The starting design was an antibody Fv modelled against a CENP-V/GFA domain-containing protein from Pseudomonadota, with both its heavy chain (HC) and its light chain (LC) resting on a surface of strands and loops. All structures and effects described here came from computation, and none was measured.

Target sequence: MKYQGSCHCGDISFTAEGELGSVMECNCSYCSRTGHQMWFIPRDKLDYALKGSLSTYRFNKHVIDHLFCARCGIGVFGMGKMPDGTPMAAINARCLDGVDLGAIKHTFYDGRSV

Starting design: VH: EVQLQQSGAELVKPGASVKLSCTASGFTFTEASIHWVKQRPEQGLEWIGRIQPKTGDTKYDPKFQGKATITADTSSNTAYLQLSSLTSEDTAVYYCARLVFVGYWGQGTTLTVSS VL: DIVLTQSQKFMSTSVGDRVSVTCKASQNVIMFLAWYQQKPGQSPKALIYSASARASGVPDRFTGSGSGTDFTLTISNVQSEDLAEYFCQQRFSEYTTFGGGTKLEIK

Predicted starting complex, target first:
């Protein structure tokens, strides 16, 4: 299924295609502050358009480049690689239009222990 | 549509080498990793290794070090598995596959090693 | 290496039943677990990825659940065409591994 999403101000818009079966929530220092609900898809299933600028944040082992709107500050998705080297995107499901996140399974990851 | 088309069945003698092929379509070959998997009835599915076609980087299960060589040709969107010093233990069906997200498998190539 | 154990090698059921195939990982793989169906004479077919995401075209009667080390594939309302072997796969490590398989027989 193909989903539409954006940051709050609309400067960043995107489409993400795949099965939205579950999201991952992480309790690491970054994710505990942002409340991201991550949906992992192949990088080539994410298309985005910019009316403004994306900023990048990296931390820890730099596994994921966290991208956020430079104007409104909303983190829209992250980018990285699967263990086999395949490019992937971590979509912030909170930015998707028309999605009932309460109806989706949530997998919790203990990121503080890493 | 993602497709992985594998080469035909092989009948080879012990001690020989064989090179199996896997031609990809329906995705960007250089933005994927191609895996090879061995299947025998009593042994189930055994991962051999994978290649990143863009860089040529490979990773092998230690069990297949020295037995298997994985290569890729980005101009033909084809990955290869070469098996050397064949024995009866190499008789199996061999699959190429994409093994992240939705897994896509080729149809398999039957290799028979018989004297 | 991450060992995946499917404790039931063989299971027998009837059309209309509910069955559960289990997979236990030797270490935490979070949600990076996939399920495959292999019918006799065919290559593996994707059912579930990321523990619970259904692949395109897979009927709703197939559901994946679990996280960490304990995972389950549930087949509700089993159909005669569900006669197959079912494998789990972990995608957490660079050294991907497979479960030993569970053969499902339909009476």
């Amino acid at each position: 299924m193909k989903y539409q999403g954006s940051c709050h101000c609309g400067d960043i818009s995107f489409t993400a295609e795949g099965e939205l079966g579950s999201v991952m929530e992480c309790n690491c220092s970054y994710c505990s502050r942002t409340g991201h609900q991550m949906w992992f898809i192949p990088r080539d299933k994410l298309d985005y358009a910019l009316k403004g600028s994306l900023s990048t944040y990296r931390f820890n082992k730099h596994v994921i480049d966290h991208l956020f709107c430079a104007r409104c500050g909303i983190g829209v998705f992250g980018m990285g690689k699967m263990p086999d080297g395949t490019p992937m995107a971590a979509i912030n499901a909170r930015c998707l239009d028309g999605v009932d996140l309460g109806a989706i399974k949530h997998t919790f990851y203990d990121g503080r222990s890493v | 549509e993602v497709q992985l088309q594998q080469s035909g069945a092989e009948l080879v003698k012990p001690g020989a080498s064989v090179k199996l092929s896997c031609t990809a379509s329906g995705f960007t070959f250089t933005e994927a990793s191609i895996h090879w998997v061995k299947q025998r009835p009593e042994q189930g599915l055994e991962w051999i290794g994978r290649i990143q076609p863009k860089t040529g980087d490979t990773k092998y299960d230690p069990k297949f070090q020295g037995k298997a060589t994985i290569t890729a040709d980005t101009s033909s969107n084809t990955a290869y598995l070469q098996l050397s010093s064949l024995t009866s233990e190499d008789t199996a069906v061999y699959y190429c596959a994409r093994l992240v997200f939705v897994g896509y498998w080729g149809q398999g190539t039957t290799l028979t090693v018989s004297s | 290496d991450i060992v995946l154990t499917q404790s039931q090698k063989f299971m027998s059921t009837s059309v209309g039943d509910r069955v559960s195939v289990t997979c236990k990982a030797s270490q935490n793989v979070i949600m990076f677990l996939a399920w495959y169906q292999q019918k006799p004479g065919q290559s593996p077919k994707a059912l579930i990825y990321s523990a619970s995401a259904r692949a395109s075209g897979v009927p709703d009667r197939f559901t994946g659940s679990g996280s960490g080390t304990d995972f389950t594939l549930t087949i509700s309302n089993v159909q005669s065409e569900d006669l197959a072997e079912y494998f789990c796969q972990q995608r957490f490590s660079e050294y991907t591994t497979f479960g030993g398989g569970t053969k499902l027989e339909i009476k």

Residues are numbered sequentially along each chain, not by an antibody numbering scheme. Binder residues carry the prefix HC or LC, and unprefixed residues belong to the target.

In the starting model, HC Ser33 and HC His35 of CDR-H1 packed against the loop residue Asp84, the serine hydrogen bonding to its backbone and the histidine forming a second hydrogen bond to it. HC Gln52 of CDR-H2 lay against Gly85. In CDR-H3, HC Val100 contacted Met82, Asp84 and Thr86, and HC Phe101 sat among the strand residues Phe40, Ile41, Pro42, Met82 and Met88. In CDR-L1, LC Ile30 rested on Tyr109 and LC Met31 on Met24, Phe40 and Thr107, while LC Ala53 of CDR-L2 met Glu19. In each round, a script made changes to the template, the best design up to that point, and the variant was compared with it.

Round 1 introduced HC F101Q, and predicted affinity decreased sharply. The phenyl ring had filled a hydrophobic patch formed by Phe40, Ile41, Pro42, Met82 and Met88, whereas the glutamine variant could not be placed on the target with confidence. A polar amide was probably a poor substitute in surroundings that offered mostly nonpolar surface.

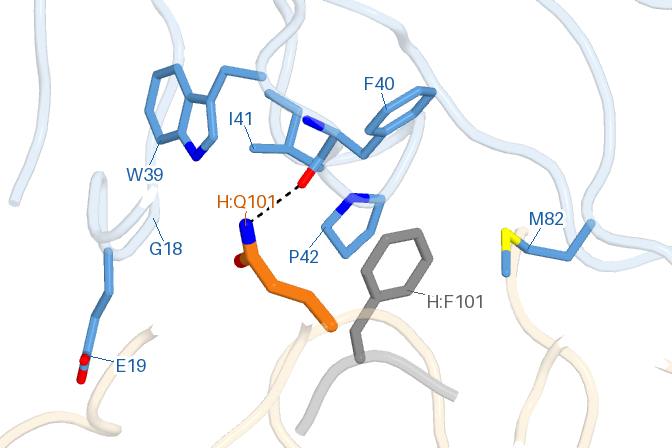
HC F101Q is shown with target Gly18, Glu19, Trp39, Phe40, Ile41, Pro42 and Met82, with the old side chain gray, the new one orange and target residues blue, as in all close-ups. Each close-up shows one of several predicted models, with close polar atoms joined by dashes; the description keeps to bonds found in a majority of the models.

In round 2, HC S33I was predicted to impair binding. The isoleucine kept contact with Asp84 and extended to Gly85 and Thr86, but it had no hydroxyl with which to reproduce the serine's hydrogen bond to the Asp84 backbone. The wider packing apparently did not compensate for that bond.

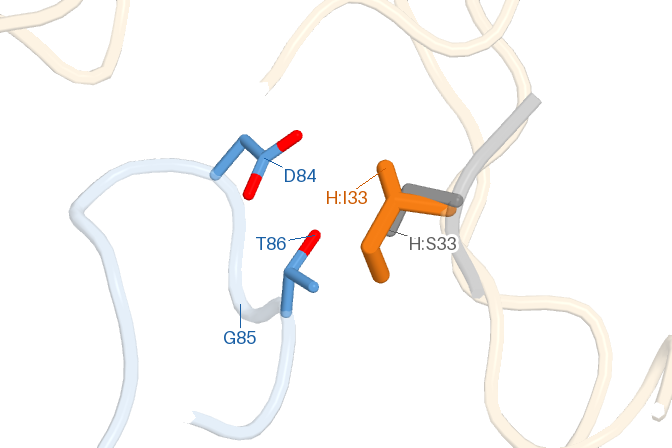
HC S33I is shown beside target Asp84, Gly85 and Thr86.

Round 3 tested HC E31P, which was computed to be highly unfavorable. This CDR-H1 glutamate had only grazed Thr86 and Pro87, and no reliable pose emerged for the variant, so the contacts did not account for the effect. Proline restricts the backbone and may have disturbed the loop leading to HC Ser33.

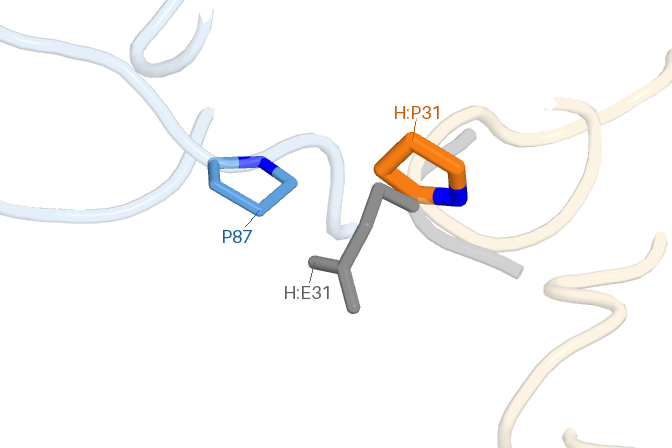
HC E31P is shown near target Pro87, with the variant laid onto the template's pose.

With HC S33Y in round 4, the modelled interface deteriorated severely. The serine's hydrogen bond and packing at Asp84 gave way to a complex too uncertain for contacts to be assigned. Tyrosine retains a hydroxyl but holds it much farther from the main chain, so it was unlikely to reach the same backbone partner.

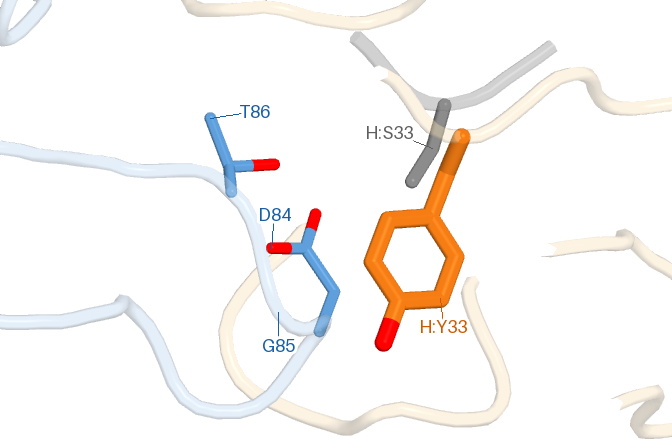
HC S33Y is shown with target Asp84, Gly85 and Thr86.

The change in round 5, LC E94W, was predicted to be strongly deleterious. The glutamate, in CDR-L3, had made only marginal contact with Pro83, and the tryptophan variant had no well-defined binding mode. A bulky indole may have been hard to accommodate beside this target loop, although the contacts did not establish a cause.

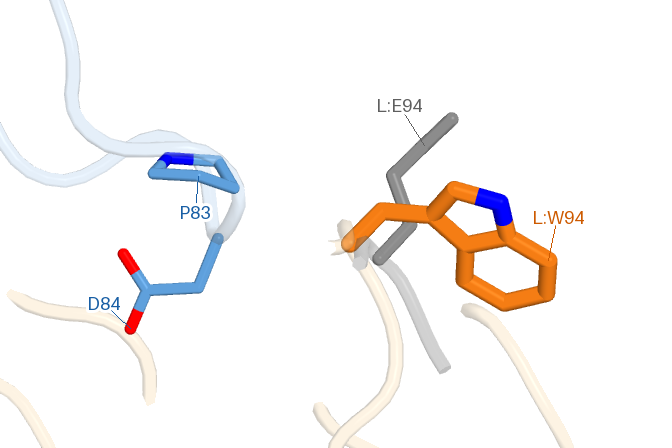
LC E94W is shown next to target Pro83 and Asp84.

Round 6 made the change HC F101E, and predicted affinity decreased steeply. The ring's packing from Phe40 to Met88 was not replaced by any dependable arrangement. Burying a carboxylate among nonpolar side chains means stripping away its water with little in return, which plausibly added to the cost of losing the ring.

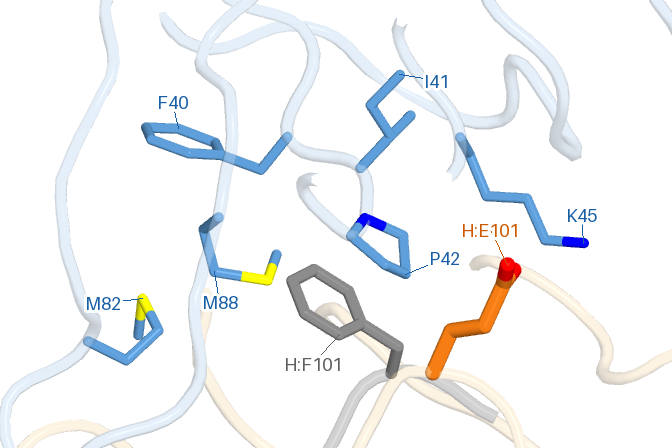
HC F101E is shown among target Phe40, Ile41, Pro42, Lys45, Met82 and Met88.

Round 7 combined HC F101L + LC A53E, a pair predicted to impair binding greatly. The template had HC Phe101 in the hydrophobic patch and LC Ala53 against Glu19, but the variant's position was uncertain. Leucine might have filled the patch less completely, and the new glutamate might have been repelled by Glu19. The two effects could not be separated.

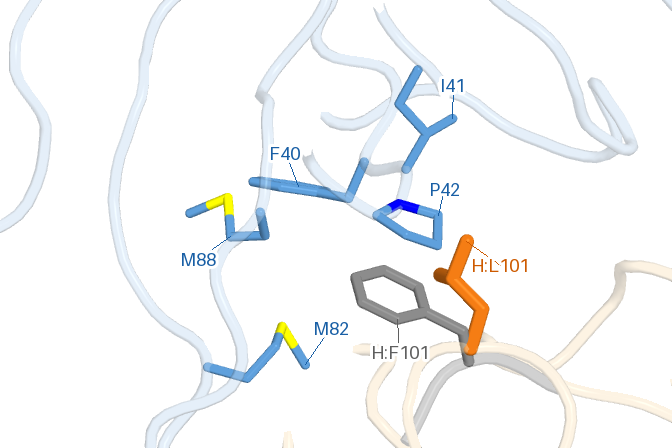
HC F101L is shown with target Phe40, Ile41, Pro42, Met82 and Met88, with the variant laid onto the template's pose.

In round 8, HC S33F + LC R91M was computed to be unfavorable. HC Phe33 packed on Asp84, Gly85 and Thr86 without the serine's hydrogen bond. In CDR-L3, LC Met91 packed on Asp84, where the arginine had merely brushed Pro83. The missing hydrogen bond echoed round 2, but the result could not be assigned to either change alone.

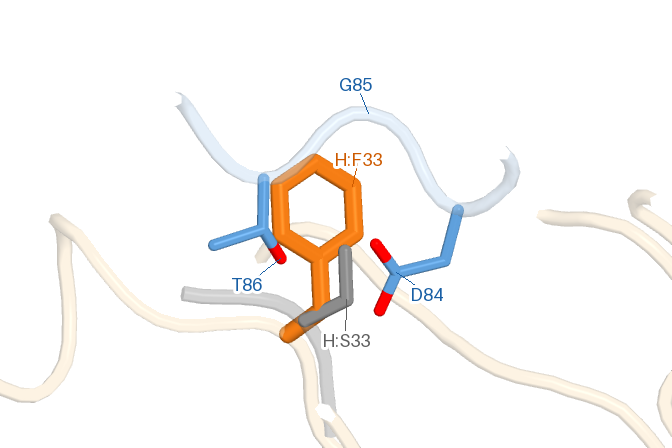
HC S33F is shown against target Asp84, Gly85 and Thr86.

Round 9 paired LC Y49K + LC S52Y, and the modelled interface deteriorated markedly. The framework residue LC Tyr49 had lightly touched Glu19, and LC Ser52 of CDR-L2 had skirted Gly21, Ser22 and Lys105. The variant yielded no trustworthy pose, even though a lysine near Glu19 might seem complementary in charge. Such faint original contacts did not reveal which change was responsible, or why.

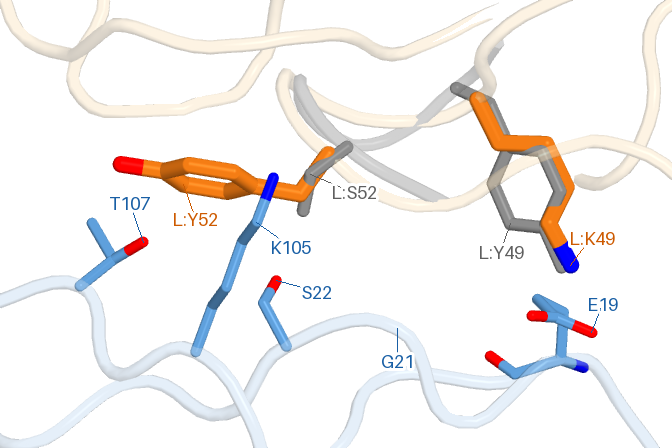
LC S52Y + LC Y49K is shown with target Glu19, Gly21, Ser22, Lys105 and Thr107, with the variant laid onto the template's pose.

Round 10 introduced LC F32W, and predicted affinity increased. The CDR-L1 phenylalanine had made no consistent contact with the target, whereas the tryptophan packed on Phe40 and Met82. Its larger ring system appeared to reach the same hydrophobic patch that held HC Phe101. Elsewhere, LC Tyr49 gained a hydrogen bond to the Glu19 backbone, and HC Val100 lost its contact with Met82. This variant became the template.

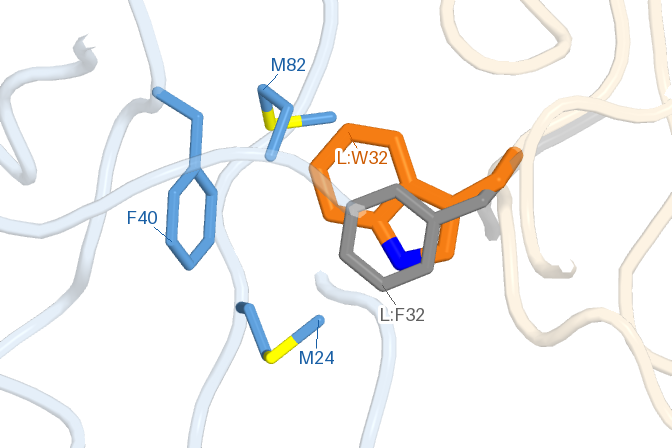
LC F32W is shown with target Met24, Phe40 and Met82.

In round 11, HC R50E was predicted to be highly deleterious. The CDR-H2 arginine had been in only slight contact with Asp84, yet the glutamate variant could not be docked with confidence. Charges act beyond direct contact, and exchanging a positive group for a negative one near Asp84 may have turned attraction into repulsion.

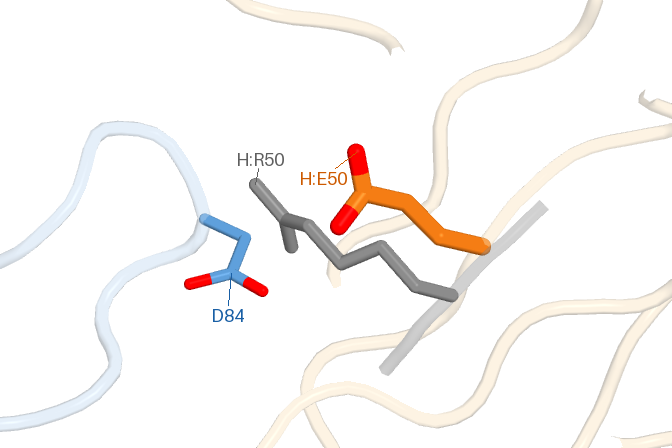
HC R50E is shown near target Asp84.

HC E31I followed in round 12 and produced a large decrease in predicted affinity. The isoleucine packed on Asp44, away from the glutamate's glancing contacts with Thr86 and Pro87, while HC Val100 regained Met82 but lost Asp84. These differences suggested a shift in how the HC sat, without fully explaining the loss. Both replacements tried here had removed a charged, water-friendly side chain, which may have mattered more than its few contacts implied.

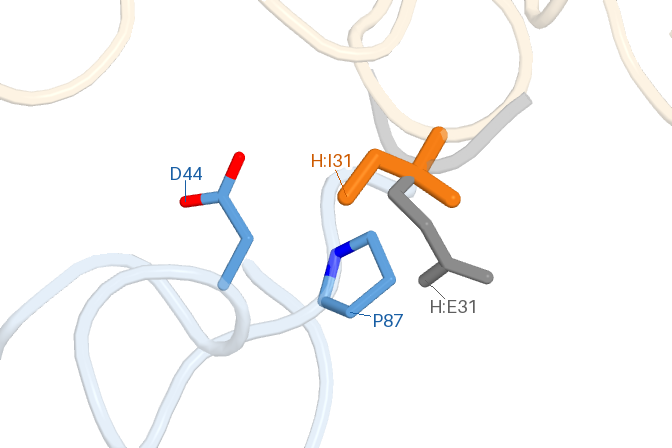
HC E31I is shown with target Asp44 and Pro87.

Round 13 tested HC F101N + LC A53D, which was computed to be very unfavorable. HC Asn101 hydrogen bonded to the Phe40 backbone but gave up the ring's hydrophobic packing. LC Asp53 left Glu19 to pack on Gly21 and hydrogen bond to Ser22. HC Thr28 gained packing and hydrogen bonds with Asp44, whereas HC Val100 lost Asp84 and LC Tyr49 lost its bond to Glu19. The new polar contacts seemingly could not replace those forfeited, though the share of each change was unresolved.

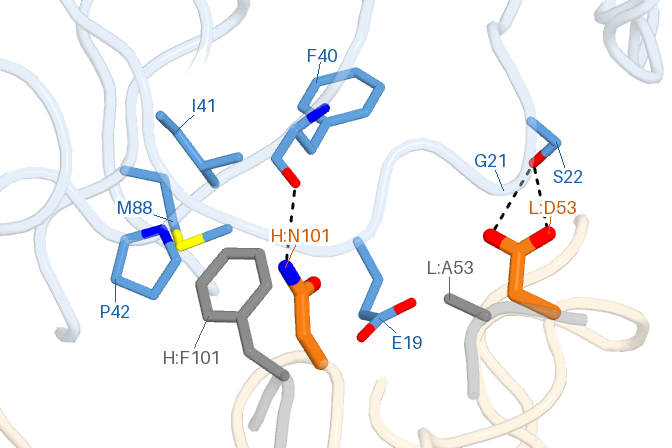
HC F101N + LC A53D is shown with target Glu19, Gly21, Ser22, Phe40, Ile41, Pro42 and Met88.

With LC S93R in round 14, the modelled interface deteriorated. Serine and arginine alike made only passing contact with Pro83 from CDR-L3, so the longer, charged side chain found no new partner. LC Ala53 also lost its packing on Glu19, but the contacts offered no clear link between the change and that distant loss.

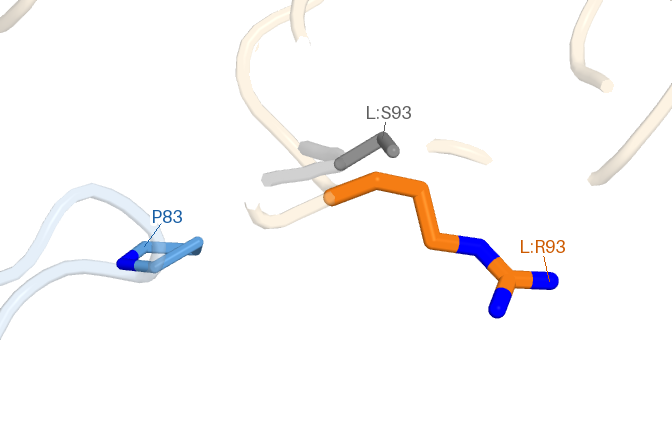
LC S93R is shown beside target Pro83.

The change in round 15, LC R91F, was predicted to improve binding. The arginine had scarcely reached Pro83, and the phenylalanine instead packed on Met82. In addition, HC Gln52 gained a hydrogen bond to the Asp84 backbone, HC Val100 recovered Met82, and LC Glu94 came to pack on Pro83. Replacing a long, charged side chain with a neutral one may have let this stretch of the target settle more closely between the two chains. The variant was carried forward as the template.

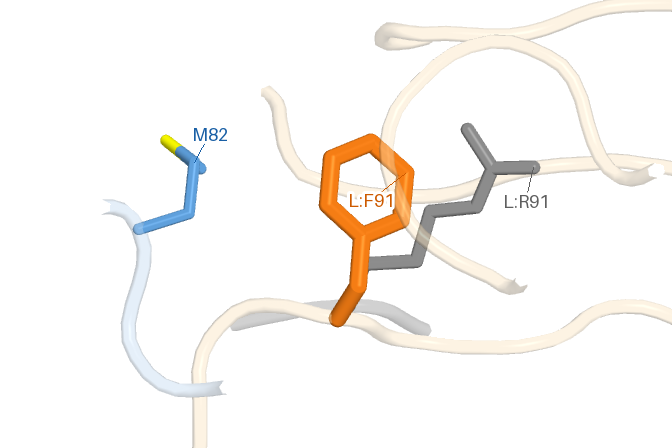
LC R91F is shown with target Met82.

Round 16 combined LC M31I + LC F91Q, and the pair was predicted to be beneficial. LC Met31, which in this template packed only on Met24, gave way to an isoleucine that contacted both Met24 and Thr107. LC Gln91 only grazed Met82 and Pro83, relinquishing the phenylalanine's packing. The branched, less flexible isoleucine may have fitted the strand surface better, but neither change was tested alone. The result did suggest that an aromatic ring at LC position 91 was dispensable, and that removing the arginine may have been what mattered in round 15. Both changes entered the template.

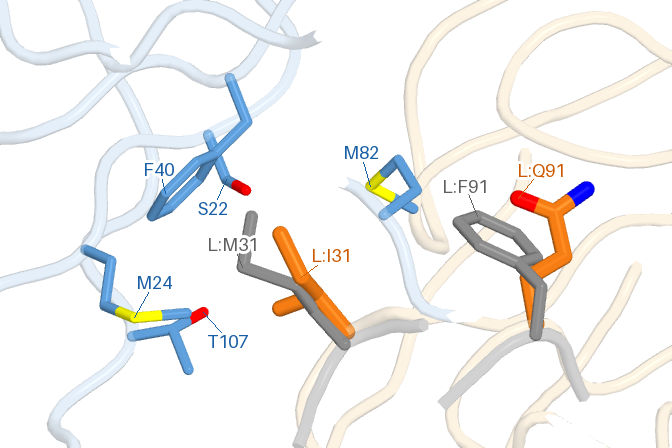
LC M31I + LC F91Q is shown with target Ser22, Met24, Phe40, Met82 and Thr107.

In round 17, HC F101V was predicted to impair binding severely. The valine still packed on Pro42 and Met88 but no longer reached Phe40, Ile41 or Met82. Since this change was made alone and preserved nonpolar character, it indicated that hydrophobicity was not sufficient and that the side chain probably had to be large enough to span the patch.

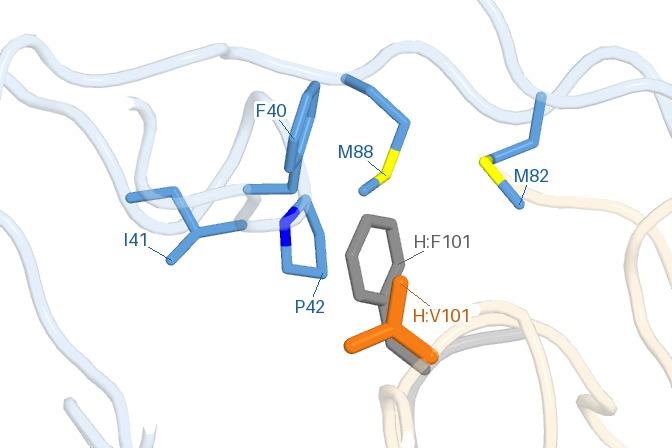
HC F101V is shown among target Phe40, Ile41, Pro42, Met82 and Met88.

Round 18 introduced LC S52T, which was predicted to be essentially neutral. The serine had lightly touched Gly21 and Ser22, and the threonine did the same while also brushing Lys105. An extra methyl group at the rim of the interface apparently made little difference, and the template was retained.

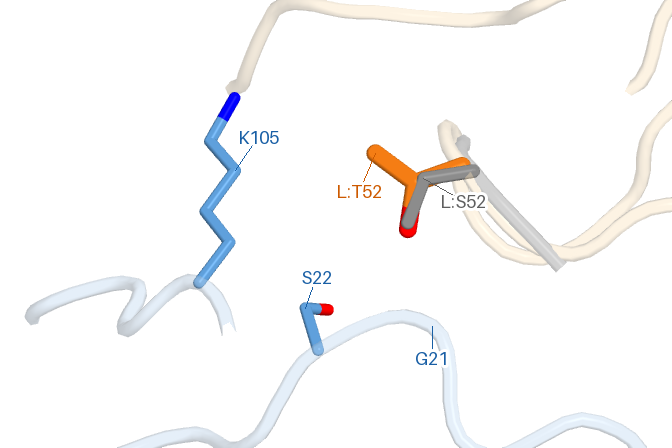
LC S52T is shown with target Gly21, Ser22 and Lys105.

The best design overall was the template from round 16, which differed from the start by LC M31I + LC F32W + LC R91Q. Its interface was modelled with confidence, and its predicted affinity was far higher than that of the starting design.

Final design: VH: EVQLQQSGAELVKPGASVKLSCTASGFTFTEASIHWVKQRPEQGLEWIGRIQPKTGDTKYDPKFQGKATITADTSSNTAYLQLSSLTSEDTAVYYCARLVFVGYWGQGTTLTVSS VL: DIVLTQSQKFMSTSVGDRVSVTCKASQNVIIWLAWYQQKPGQSPKALIYSASARASGVPDRFTGSGSGTDFTLTISNVQSEDLAEYFCQQQFSEYTTFGGGTKLEIK

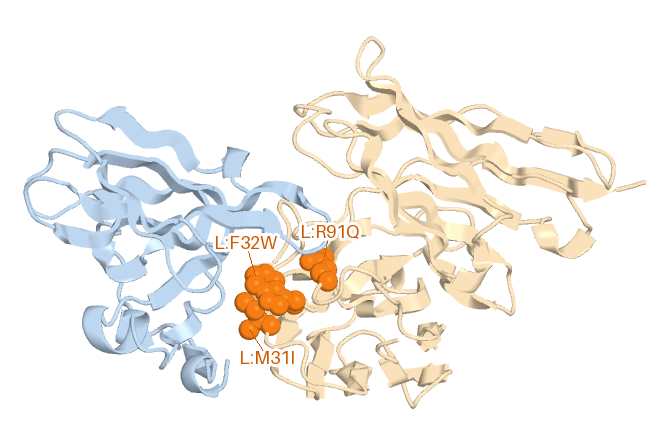
The whole final complex is shown with the target pale blue, the binder pale orange and the side chains that differ from the start as orange spheres.

Taken together, the predictions favored a binder that covered the hydrophobic strand surface while supplying polar partners to the Asp84 loop. The patch of Phe40, Ile41, Pro42, Met82 and Met88 called for large aromatic side chains, with HC Phe101 spanning it and LC Trp32 adding contact with Phe40 and Met82. Asp84 was best served by a small hydroxyl at HC Ser33, hydrogen bonds from HC His35 and HC Gln52, packing from HC Val100 and the nearby positive charge of HC Arg50. Aliphatic residues at LC positions 30 and 31 covered Met24, Thr107 and Tyr109, LC Tyr49 and the small LC Ala53 met Glu19, and LC Glu94 rested on Pro83. Designs with a neutral residue at LC position 91 were preferred, and LC position 52 accepted serine or threonine.

The predictions disfavored smaller or polar residues at HC position 101, bulkier ones at HC position 33, a negative charge at HC position 50, and proline or isoleucine in place of HC Glu31. Arginine at LC position 93 and tryptophan at LC position 94 also fared poorly, as did acidic residues at LC position 53 and the pair LC Y49K + LC S52Y, although those last changes were seen only in combination. Added bulk was favored where it reached the target's nonpolar surface, but not where it displaced a hydrogen bond to the Asp84 backbone.